# Side-chain requirements at an antibody interface with a bacterial S30EA protein

The starting design was an antibody Fv modelled against the bacterial sigma 54 modulation protein, also called S30EA ribosomal protein. It lay across the target's β-strands and reached into the adjoining loops. All structures and binding effects described here were predicted by a model, and experiments might show something different.

Target sequence: MQIQVNTDRHIPGDDTLTDSIREELQHSLKRFDEHVTRVEVHLSDQNSENRGGADDIRCLIEARIEGLQPNVVTHDAATIKQAFTGATDKMKRVLTTTIERMQSR

Starting design: VH: QVQLVQSGAEVKKPGASVKVSCKASGYTLTFHAIHWVRQAPGQGLEWIGYIVPQADFKYYNQKFKNRVTMTRDTSTSTAYMELSRLRSEDTAVYYCARPSDKPRSFSMSFGIWGQGTTLTVSS VL: DIQMTQSPSSLSASVGDRVTITCKASQSLYSGGNNQLNWYQQKPGKAPKLLIYAASTLQSGVPSRFSGSGSGTDFTLTISPVQAEDFATYYCQQAAITPATFGAGTKLELK

Computed backbone of the complex, before any changes:
Amino acid sequence: MQIQVNTDRHIPGDDTLTDSIREELQHSLKRFDEHVTRVEVHLSDQNSENRGGADDIRCLIEARIEGLQPNVVTHDAATIKQAFTGATDKMKRVLTTTIERMQSR
Amino acid sequence: QVQLVQSGAEVKKPGASVKVSCKASGYTLTFHAIHWVRQAPGQGLEWIGYIVPQADFKYYNQKFKNRVTMTRDTSTSTAYMELSRLRSEDTAVYYCARPSDKPRSFSMSFGIWGQGTTLTVSS
Amino acid sequence: DIQMTQSPSSLSASVGDRVTITCKASQSLYSGGNNQLNWYQQKPGKAPKLLIYAASTLQSGVPSRFSGSGSGTDFTLTISPVQAEDFATYYCQQAAITPATFGAGTKLELK
Repeated sequence: MQIQVNTDRHIPGDDTLTDSIREELQHSLKRFDEHVTRVEVHLSDQNSENRGGADDIRCLIEARIEGLQPNVVTHDAATIKQAFTGATDKMKRVLTTTIERMQSR
Repeated sequence: QVQLVQSGAEVKKPGASVKVSCKASGYTLTFHAIHWVRQAPGQGLEWIGYIVPQADFKYYNQKFKNRVTMTRDTSTSTAYMELSRLRSEDTAVYYCARPSDKPRSFSMSFGIWGQGTTLTVSS
Repeated sequence: DIQMTQSPSSLSASVGDRVTITCKASQSLYSGGNNQLNWYQQKPGKAPKLLIYAASTLQSGVPSRFSGSGSGTDFTLTISPVQAEDFATYYCQQAAITPATFGAGTKLELK
């Protein structure tokens, strides 16, 4: 599967964050590799919203299986790692259900 | 026959708001993000932000933060961009655009564009 | 934000010429196994048209006289041979990080 990380948190000359997210996601979703063609991660800071500084980071993950509607999940948390981990866990559940439906007759 | 068709030209006074529509046809609106880009007269292109229509996810360029709102209505296959507290500097052509469905550049490679909506802000 | 520096700002060419437009990013656009750089053509009164994505991949329906090259921070659009319909403004755009950013444009004028 191809994995793309879209964030405004890139530091010039330092890809450590995006590389770590890509590596963790590839590992976490490895069992879906036969079906999932691409995954896209979006990170945003929601600090301009009325959250009072709690759960300011939103992570969206989009996963595509050829011929199906895109699977999309979101998770909000105080840190990038927490938001990403929560979204990844949601995506694992969605992909498990989607693939089980594909494999049932 | 994938198309994005935008609403017509607008003339507004400073301090007003504008809401531009972008109707998708030839595909299901929730399959792709809708991005908004503007171009002031004689100037280059400036990205405003995007909405993922299937989810509650919007990202706005910080330059437009607190003045822009992006929405959609899936029953009419239409995305919207609203810009408030208009200034003369907001005079531009506003485009909606959609990513190409290609594996290697699938989020911000804009293969489908609306025809543009001209906004004029003058006193 | 990634700054995109495009040169030249304008150039003139005759039909049949080879022209080269350059684009430099303030940081590497290599991400997820691709150079996230796009090229667009825009004619007066029209929306931009995608020519090249992923630095070097030709968009469907775009003539093969357009080609893209480069990696990391330095990219090039080549038009060879230039045709009369290629009179337009050309923009590079990075897709590696939000906000998406565009070069200032290169106006190609035919003689």

Binder residues carry the prefix H: or L: for the heavy or light chain, and target residues carry none. Numbering is sequential along each chain.

The heavy chain supplied most of the initial contacts. CDR-H1 met R64, Q69 and P70, CDR-H2 covered a surface including H42, S44, R58 and L60, and CDR-H3 reached Q4, N6, R38 and E40. The light chain rested against the loop bearing D8 and H10. Each subsequent design carried one substitution and was compared with the baseline, the best design up to that point.

## CDR-L3 and the heavy-chain aromatics

With L:T98F, predicted affinity rose. The threonine in CDR-L3 had only grazed T7 and D8, whereas the phenylalanine packed against N6, D8 and H42, and its backbone formed hydrogen bonds with the backbones of T7 and R9. The ring probably filled space that threonine could not reach, helping to seat one main chain against the other. CDR-H2 also adjusted, gaining packing on V72 and T74 while giving up a contact with L60 and hydrogen bonds to R58 and P70. This design became the baseline.

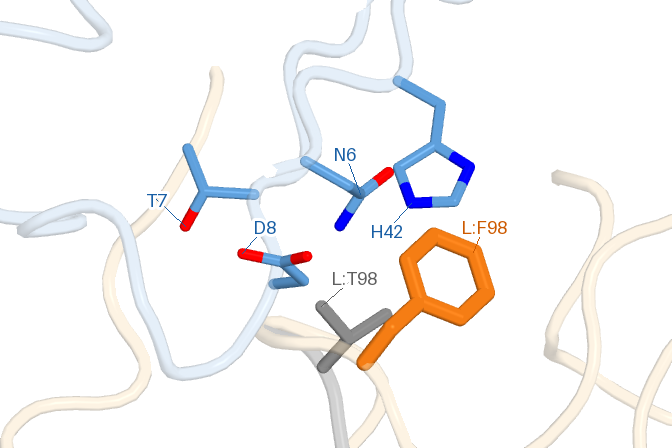
L:T98F beside N6, T7, D8 and H42, with the old side chain in gray, the new one in orange and target residues in blue. Throughout, dashed lines are the polar contacts of just the one model drawn; the discussion ignores those that don't recur across predictions.

Computed binding went down with H:F31S. The CDR-H1 phenylalanine had rested on L68 and Q69 while hydrogen bonding to R64 through its backbone. Serine kept that bond and added another to Q69, but lost the packing, and several CDR-H3 contacts rearranged. Extra polar contacts apparently did not make up for a ring covering this loop, and H:F31 was retained.

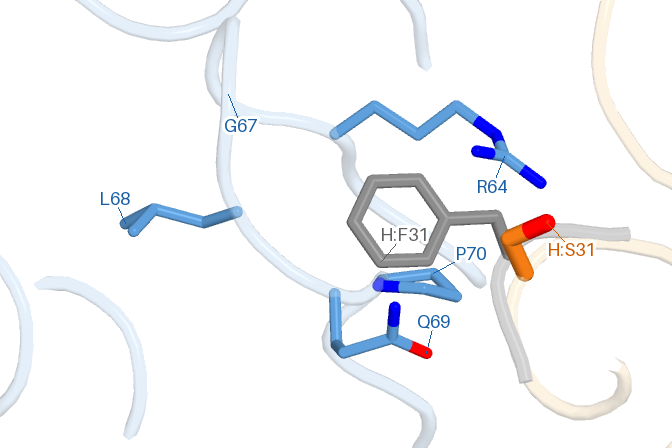
H:F31S with R64 and the target loop from G67 to P70.

Predicted affinity fell sharply for H:Y50I, which was set aside. The tyrosine in CDR-H2 had both packed against H42 and hydrogen bonded to it, a pairing that an aliphatic side chain cannot reproduce. The variant could not be placed reliably on the target, so this explanation rested only on what tyrosine had been doing.

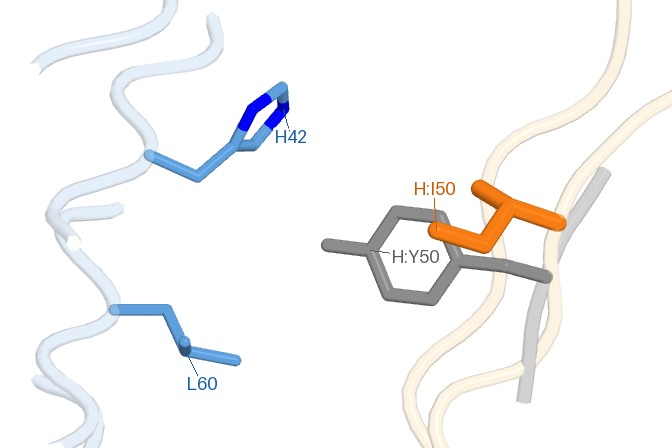
H:Y50I shown with H42 and L60.

## The light-chain loops and neighbouring CDR-H3

L:S31M left predicted affinity about the same. A hydrogen bond from this CDR-L1 serine to Q4 gave way to a glancing contact between methionine and V5, with some packing gained and some lost elsewhere. The serine's bond therefore seemed dispensable, but methionine offered no advantage and was not carried forward.

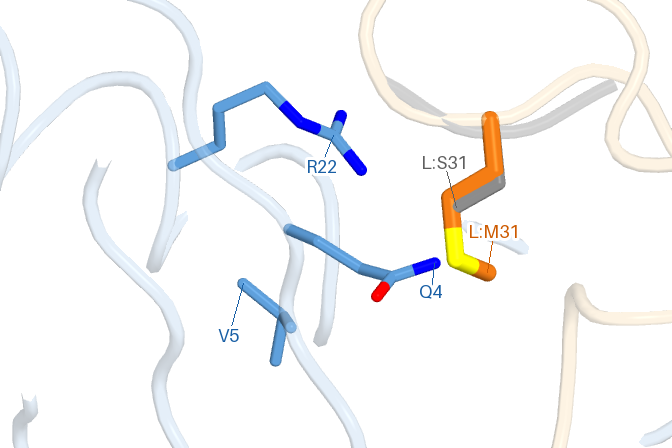
L:S31M near Q4, V5 and R22, with the old binder laid onto the new pose.

Computed binding was also essentially unchanged by L:I97Y. Isoleucine had packed on D8, while the longer tyrosine lay against G13 and hydrogen bonded to its backbone. A salt bridge also appeared between H:D101 and R38. The contacts did not explain why these additions brought no net benefit, and the baseline kept isoleucine.

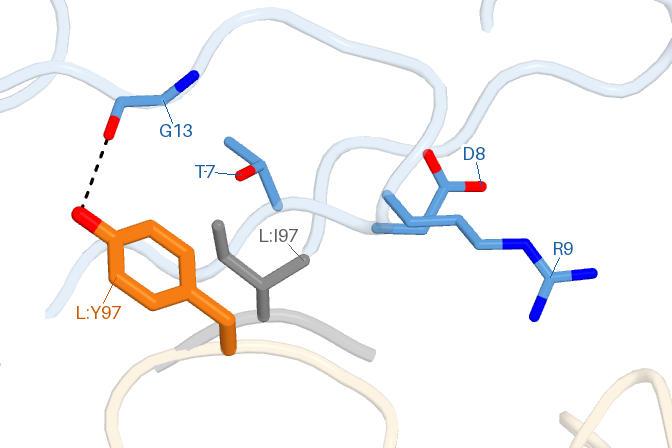
L:I97Y among T7, D8, R9 and G13.

For L:G33T, predicted affinity held steady. Glycine had lain at the fringe of R22, and threonine merely brushed I3, Q4 and R22. The position evidently had room for a small side chain, although this one found no firm partner and was not adopted.

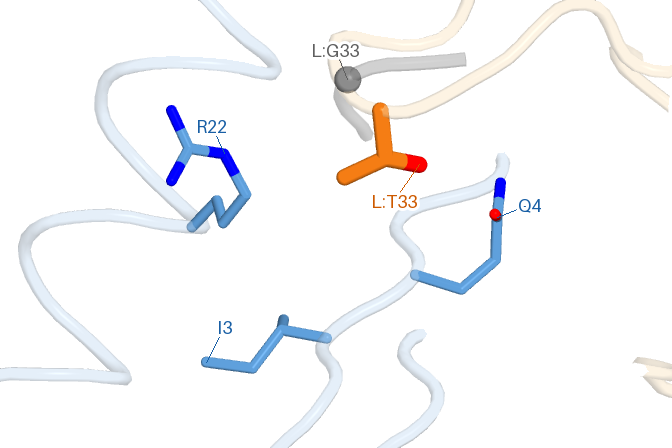
L:G33T alongside I3, Q4 and R22.

H:F106Y made little difference to computed binding. The CDR-H3 phenylalanine had packed against Q4, R38 and E40, and tyrosine kept only the contact with E40. Either ring seemed adequate over this polar stretch of the sheet, and phenylalanine stayed.

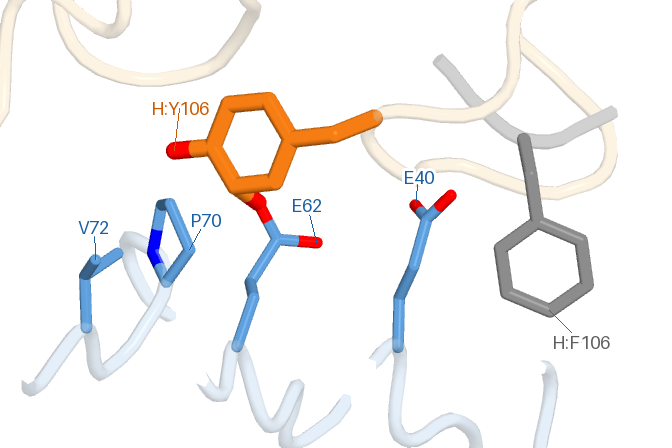
H:F106Y with E40, E62, P70 and V72, the old binder superimposed on the new pose.

Predicted affinity was higher with L:G32N. Glycine had made only marginal contact with the target's first strand and the nearby helix. Asparagine packed on Q4 and V5 and formed hydrogen bonds to the V5 backbone and to R22 in the helix. Its amide can both donate and accept hydrogen bonds, which plausibly suited a site offering exposed backbone next to an arginine. Although H:F106 lost its packing on Q4 and R38, and H:V52 its packing on V72, the substitution joined L:T98F in the baseline.

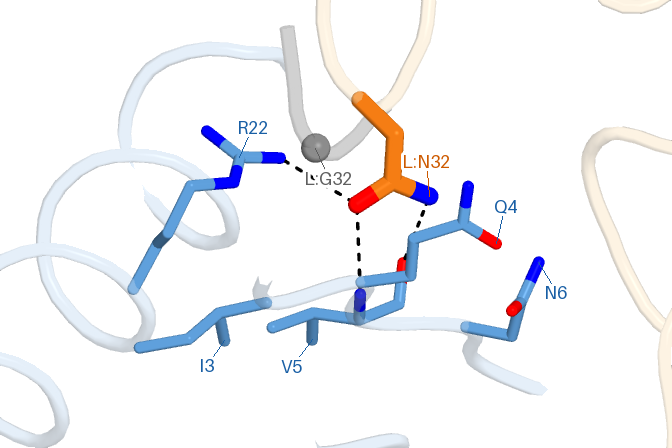
L:G32N with R22 and the target strand from I3 to N6.

## The surface around D8 and H42, and the Q69 loop

L:F98Y neither raised nor lowered predicted affinity appreciably. Tyrosine reproduced the packing on N6, D8 and H42 and the backbone hydrogen bonds with T7 and R9. The shared ring appeared to be the useful feature, with the hydroxyl simply tolerated. The baseline was unchanged.

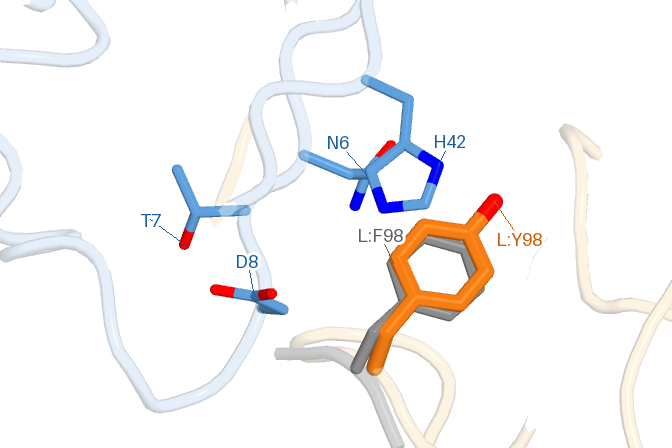
L:F98Y next to N6, T7, D8 and H42.

With H:Y59S, computed binding went down. This CDR-H2 tyrosine had hydrogen bonded to D8 and packed across D8, H42 and S44, whereas serine scarcely reached H42. Serine also has a hydroxyl, but presumably lacked the length and surface to span loop and strand, so tyrosine was kept.

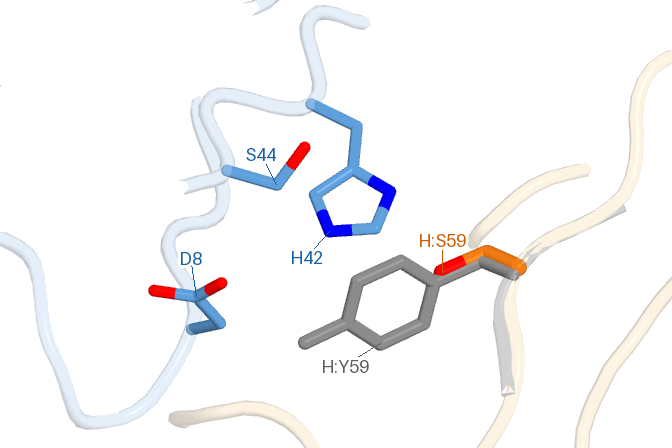
H:Y59S with D8, H42 and S44.

Predicted affinity was much lower for H:F31P, and the design was dropped. Proline packed on P70 but lost both the contacts with L68 and Q69 and the backbone hydrogen bond to R64. Nearby, H:Q54 lost its hold on Q69 and P70. Serine at the same position had preserved the R64 bond at a smaller cost, suggesting that proline's constrained backbone added a penalty to the loss of the aromatic ring.

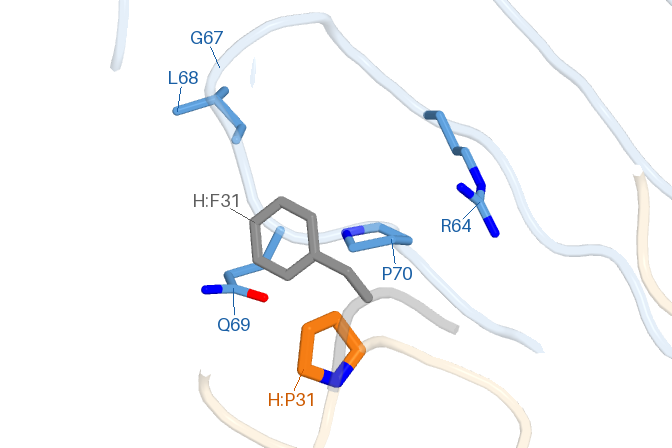
H:F31P beside R64, L68, Q69 and P70.

L:F98I lowered predicted affinity and was not retained. Isoleucine preserved the backbone pairing with T7 and R9 and still packed on D8, but no longer on N6 or H42. Hydrophobic character and backbone pairing thus seemed insufficient to match the broad, flat surface of phenylalanine or tyrosine.

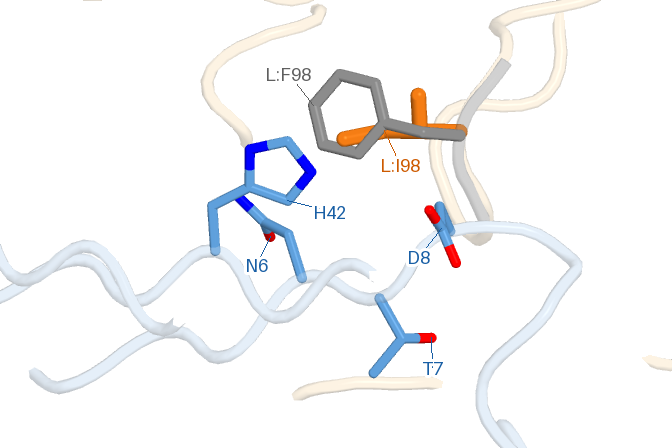
L:F98I shown with N6, T7, D8 and H42.

Computed binding went down steeply with L:F98K, which was likewise rejected. The Fv was modelled in a different pose, where lysine formed a salt bridge with E23 in place of the phenylalanine's contacts around D8 and H42. A flexible, charged side chain was probably a poor fit for the original site, despite the acidic D8 nearby.

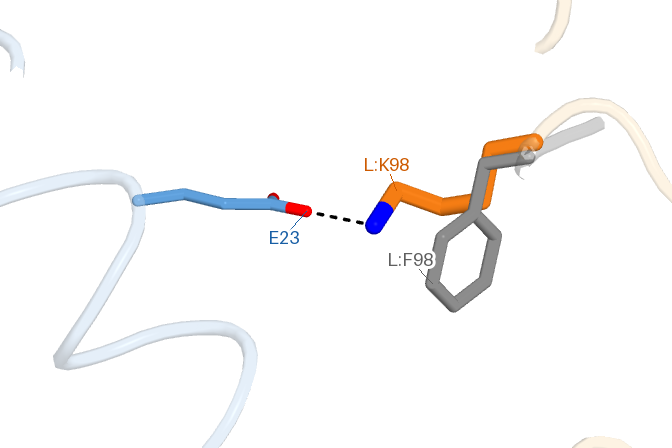
L:F98K and E23, with the old binder laid onto the new pose.

## CDR-H3 and CDR-L3 across the sheet

After H:P103G, predicted affinity stayed roughly level. Proline had packed against R64, and glycine instead made a backbone hydrogen bond to it, while the H:S105 backbone gained a bond to E40. These exchanges may have balanced out, and proline remained in the baseline.

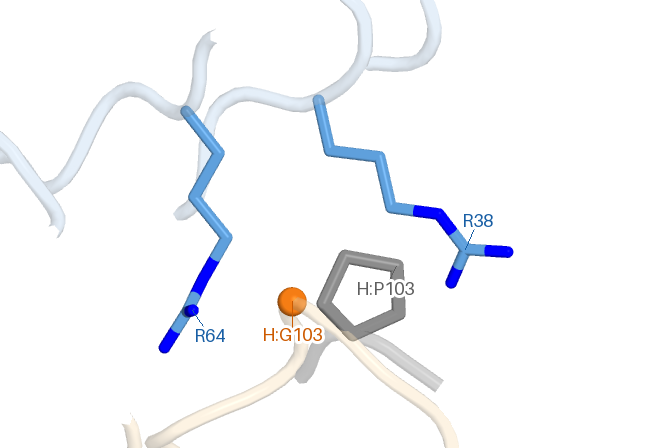
H:P103G near R38 and R64.

L:F98R gave far lower predicted affinity and was discarded. No dependable pose emerged to show what replaced the ring's packing on N6, D8 and H42. Taken with the lysine result, this suggested that size alone was not enough and that the site disfavored a long, positively charged side chain.

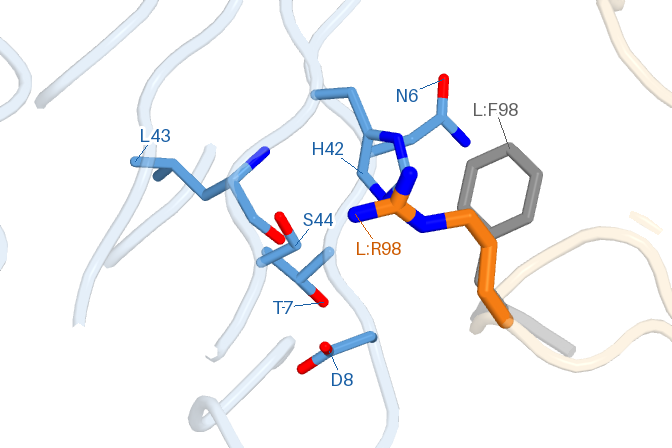
L:F98R laid onto the earlier design's pose, with N6 to D8 and H42 to S44.

Predicted affinity fell with H:S105R. Serine had hydrogen bonded to E62, but arginine made no salt bridge with that glutamate, instead packing on Q4 and bonding to it through the backbone. The larger residue may not have fitted where serine sat, and the baseline kept serine.

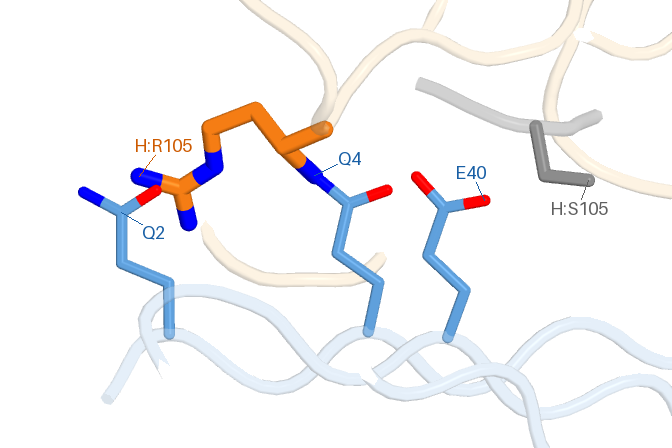
H:S105R with Q2, Q4 and E40, the old binder overlaid on the new pose.

## The CDR-H2 face

For H:Y59H, computed binding went down markedly. The pose changed, and histidine packed against and hydrogen bonded to E24, leaving the tyrosine's partners D8, H42 and S44. As with serine, a shorter side chain may have been unable to span that patch, even though this one was aromatic. Tyrosine again stayed.

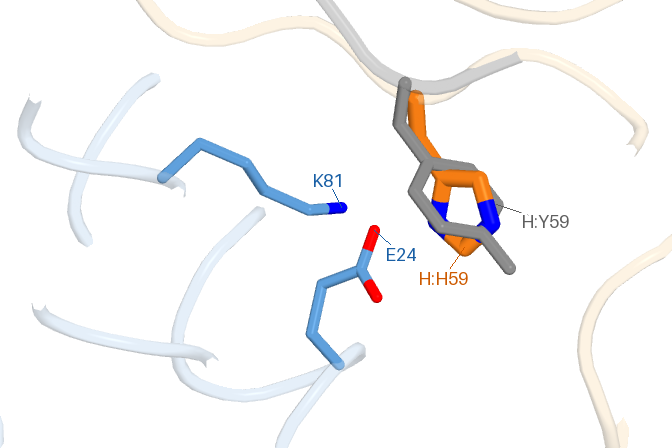
H:Y59H with E24 and K81, the old binder superimposed on the new pose.

Predicted affinity rose with H:F57Y, which entered the baseline. Tyrosine packed on R58, L60 and T74 just as phenylalanine had, so the contacts did not account for the gain. A hydroxyl might suit the partly polar surroundings, but no new hydrogen bond was seen.

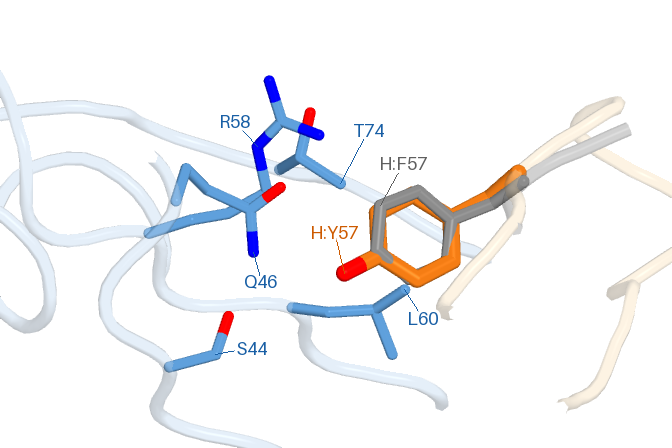
H:F57Y among S44, Q46, R58, L60 and T74.

## The assembled interface

The best design overall combined L:T98F, L:G32N and H:F57Y. Its predicted affinity was much higher than that of the starting design, and its interface was modelled with confidence.

Final design: VH: QVQLVQSGAEVKKPGASVKVSCKASGYTLTFHAIHWVRQAPGQGLEWIGYIVPQADYKYYNQKFKNRVTMTRDTSTSTAYMELSRLRSEDTAVYYCARPSDKPRSFSMSFGIWGQGTTLTVSS VL: DIQMTQSPSSLSASVGDRVTITCKASQSLYSNGNNQLNWYQQKPGKAPKLLIYAASTLQSGVPSRFSGSGSGTDFTLTISPVQAEDFATYYCQQAAIFPATFGAGTKLELK

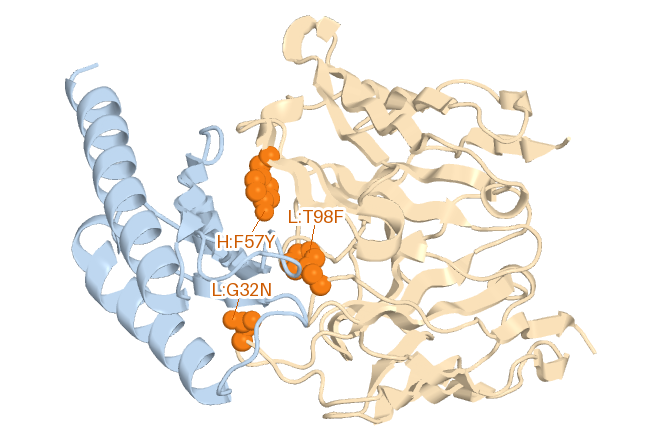
The whole final complex, with the target in pale blue, the binder in pale orange and the side chains that differ from the start as orange spheres.

The predictions favored a binder that surrounded H42 and the D8 loop with aromatic rings. Phenylalanine or tyrosine served at L:98, together with backbone pairing to T7 and R9, while H:50 and H:59 were best as tyrosines that both packed and hydrogen bonded. Around this core, the preferred residues were asparagine at L:32 to link V5 and R22, phenylalanine at H:31 to cover L68 and Q69, and tyrosine at H:57 over R58, L60 and T74. Positions L:31, L:33, L:97, H:103 and H:106 each tolerated the one alternative tried.

The predictions disfavored replacing the rings at L:98, H:31, H:50 or H:59 with smaller side chains, including proline at H:31, and placing lysine or arginine at L:98 or arginine at H:105. Although the target offered acidic residues at this site, computed binding was better served by aromatic packing and neutral hydrogen-bonding groups than by added positive charge.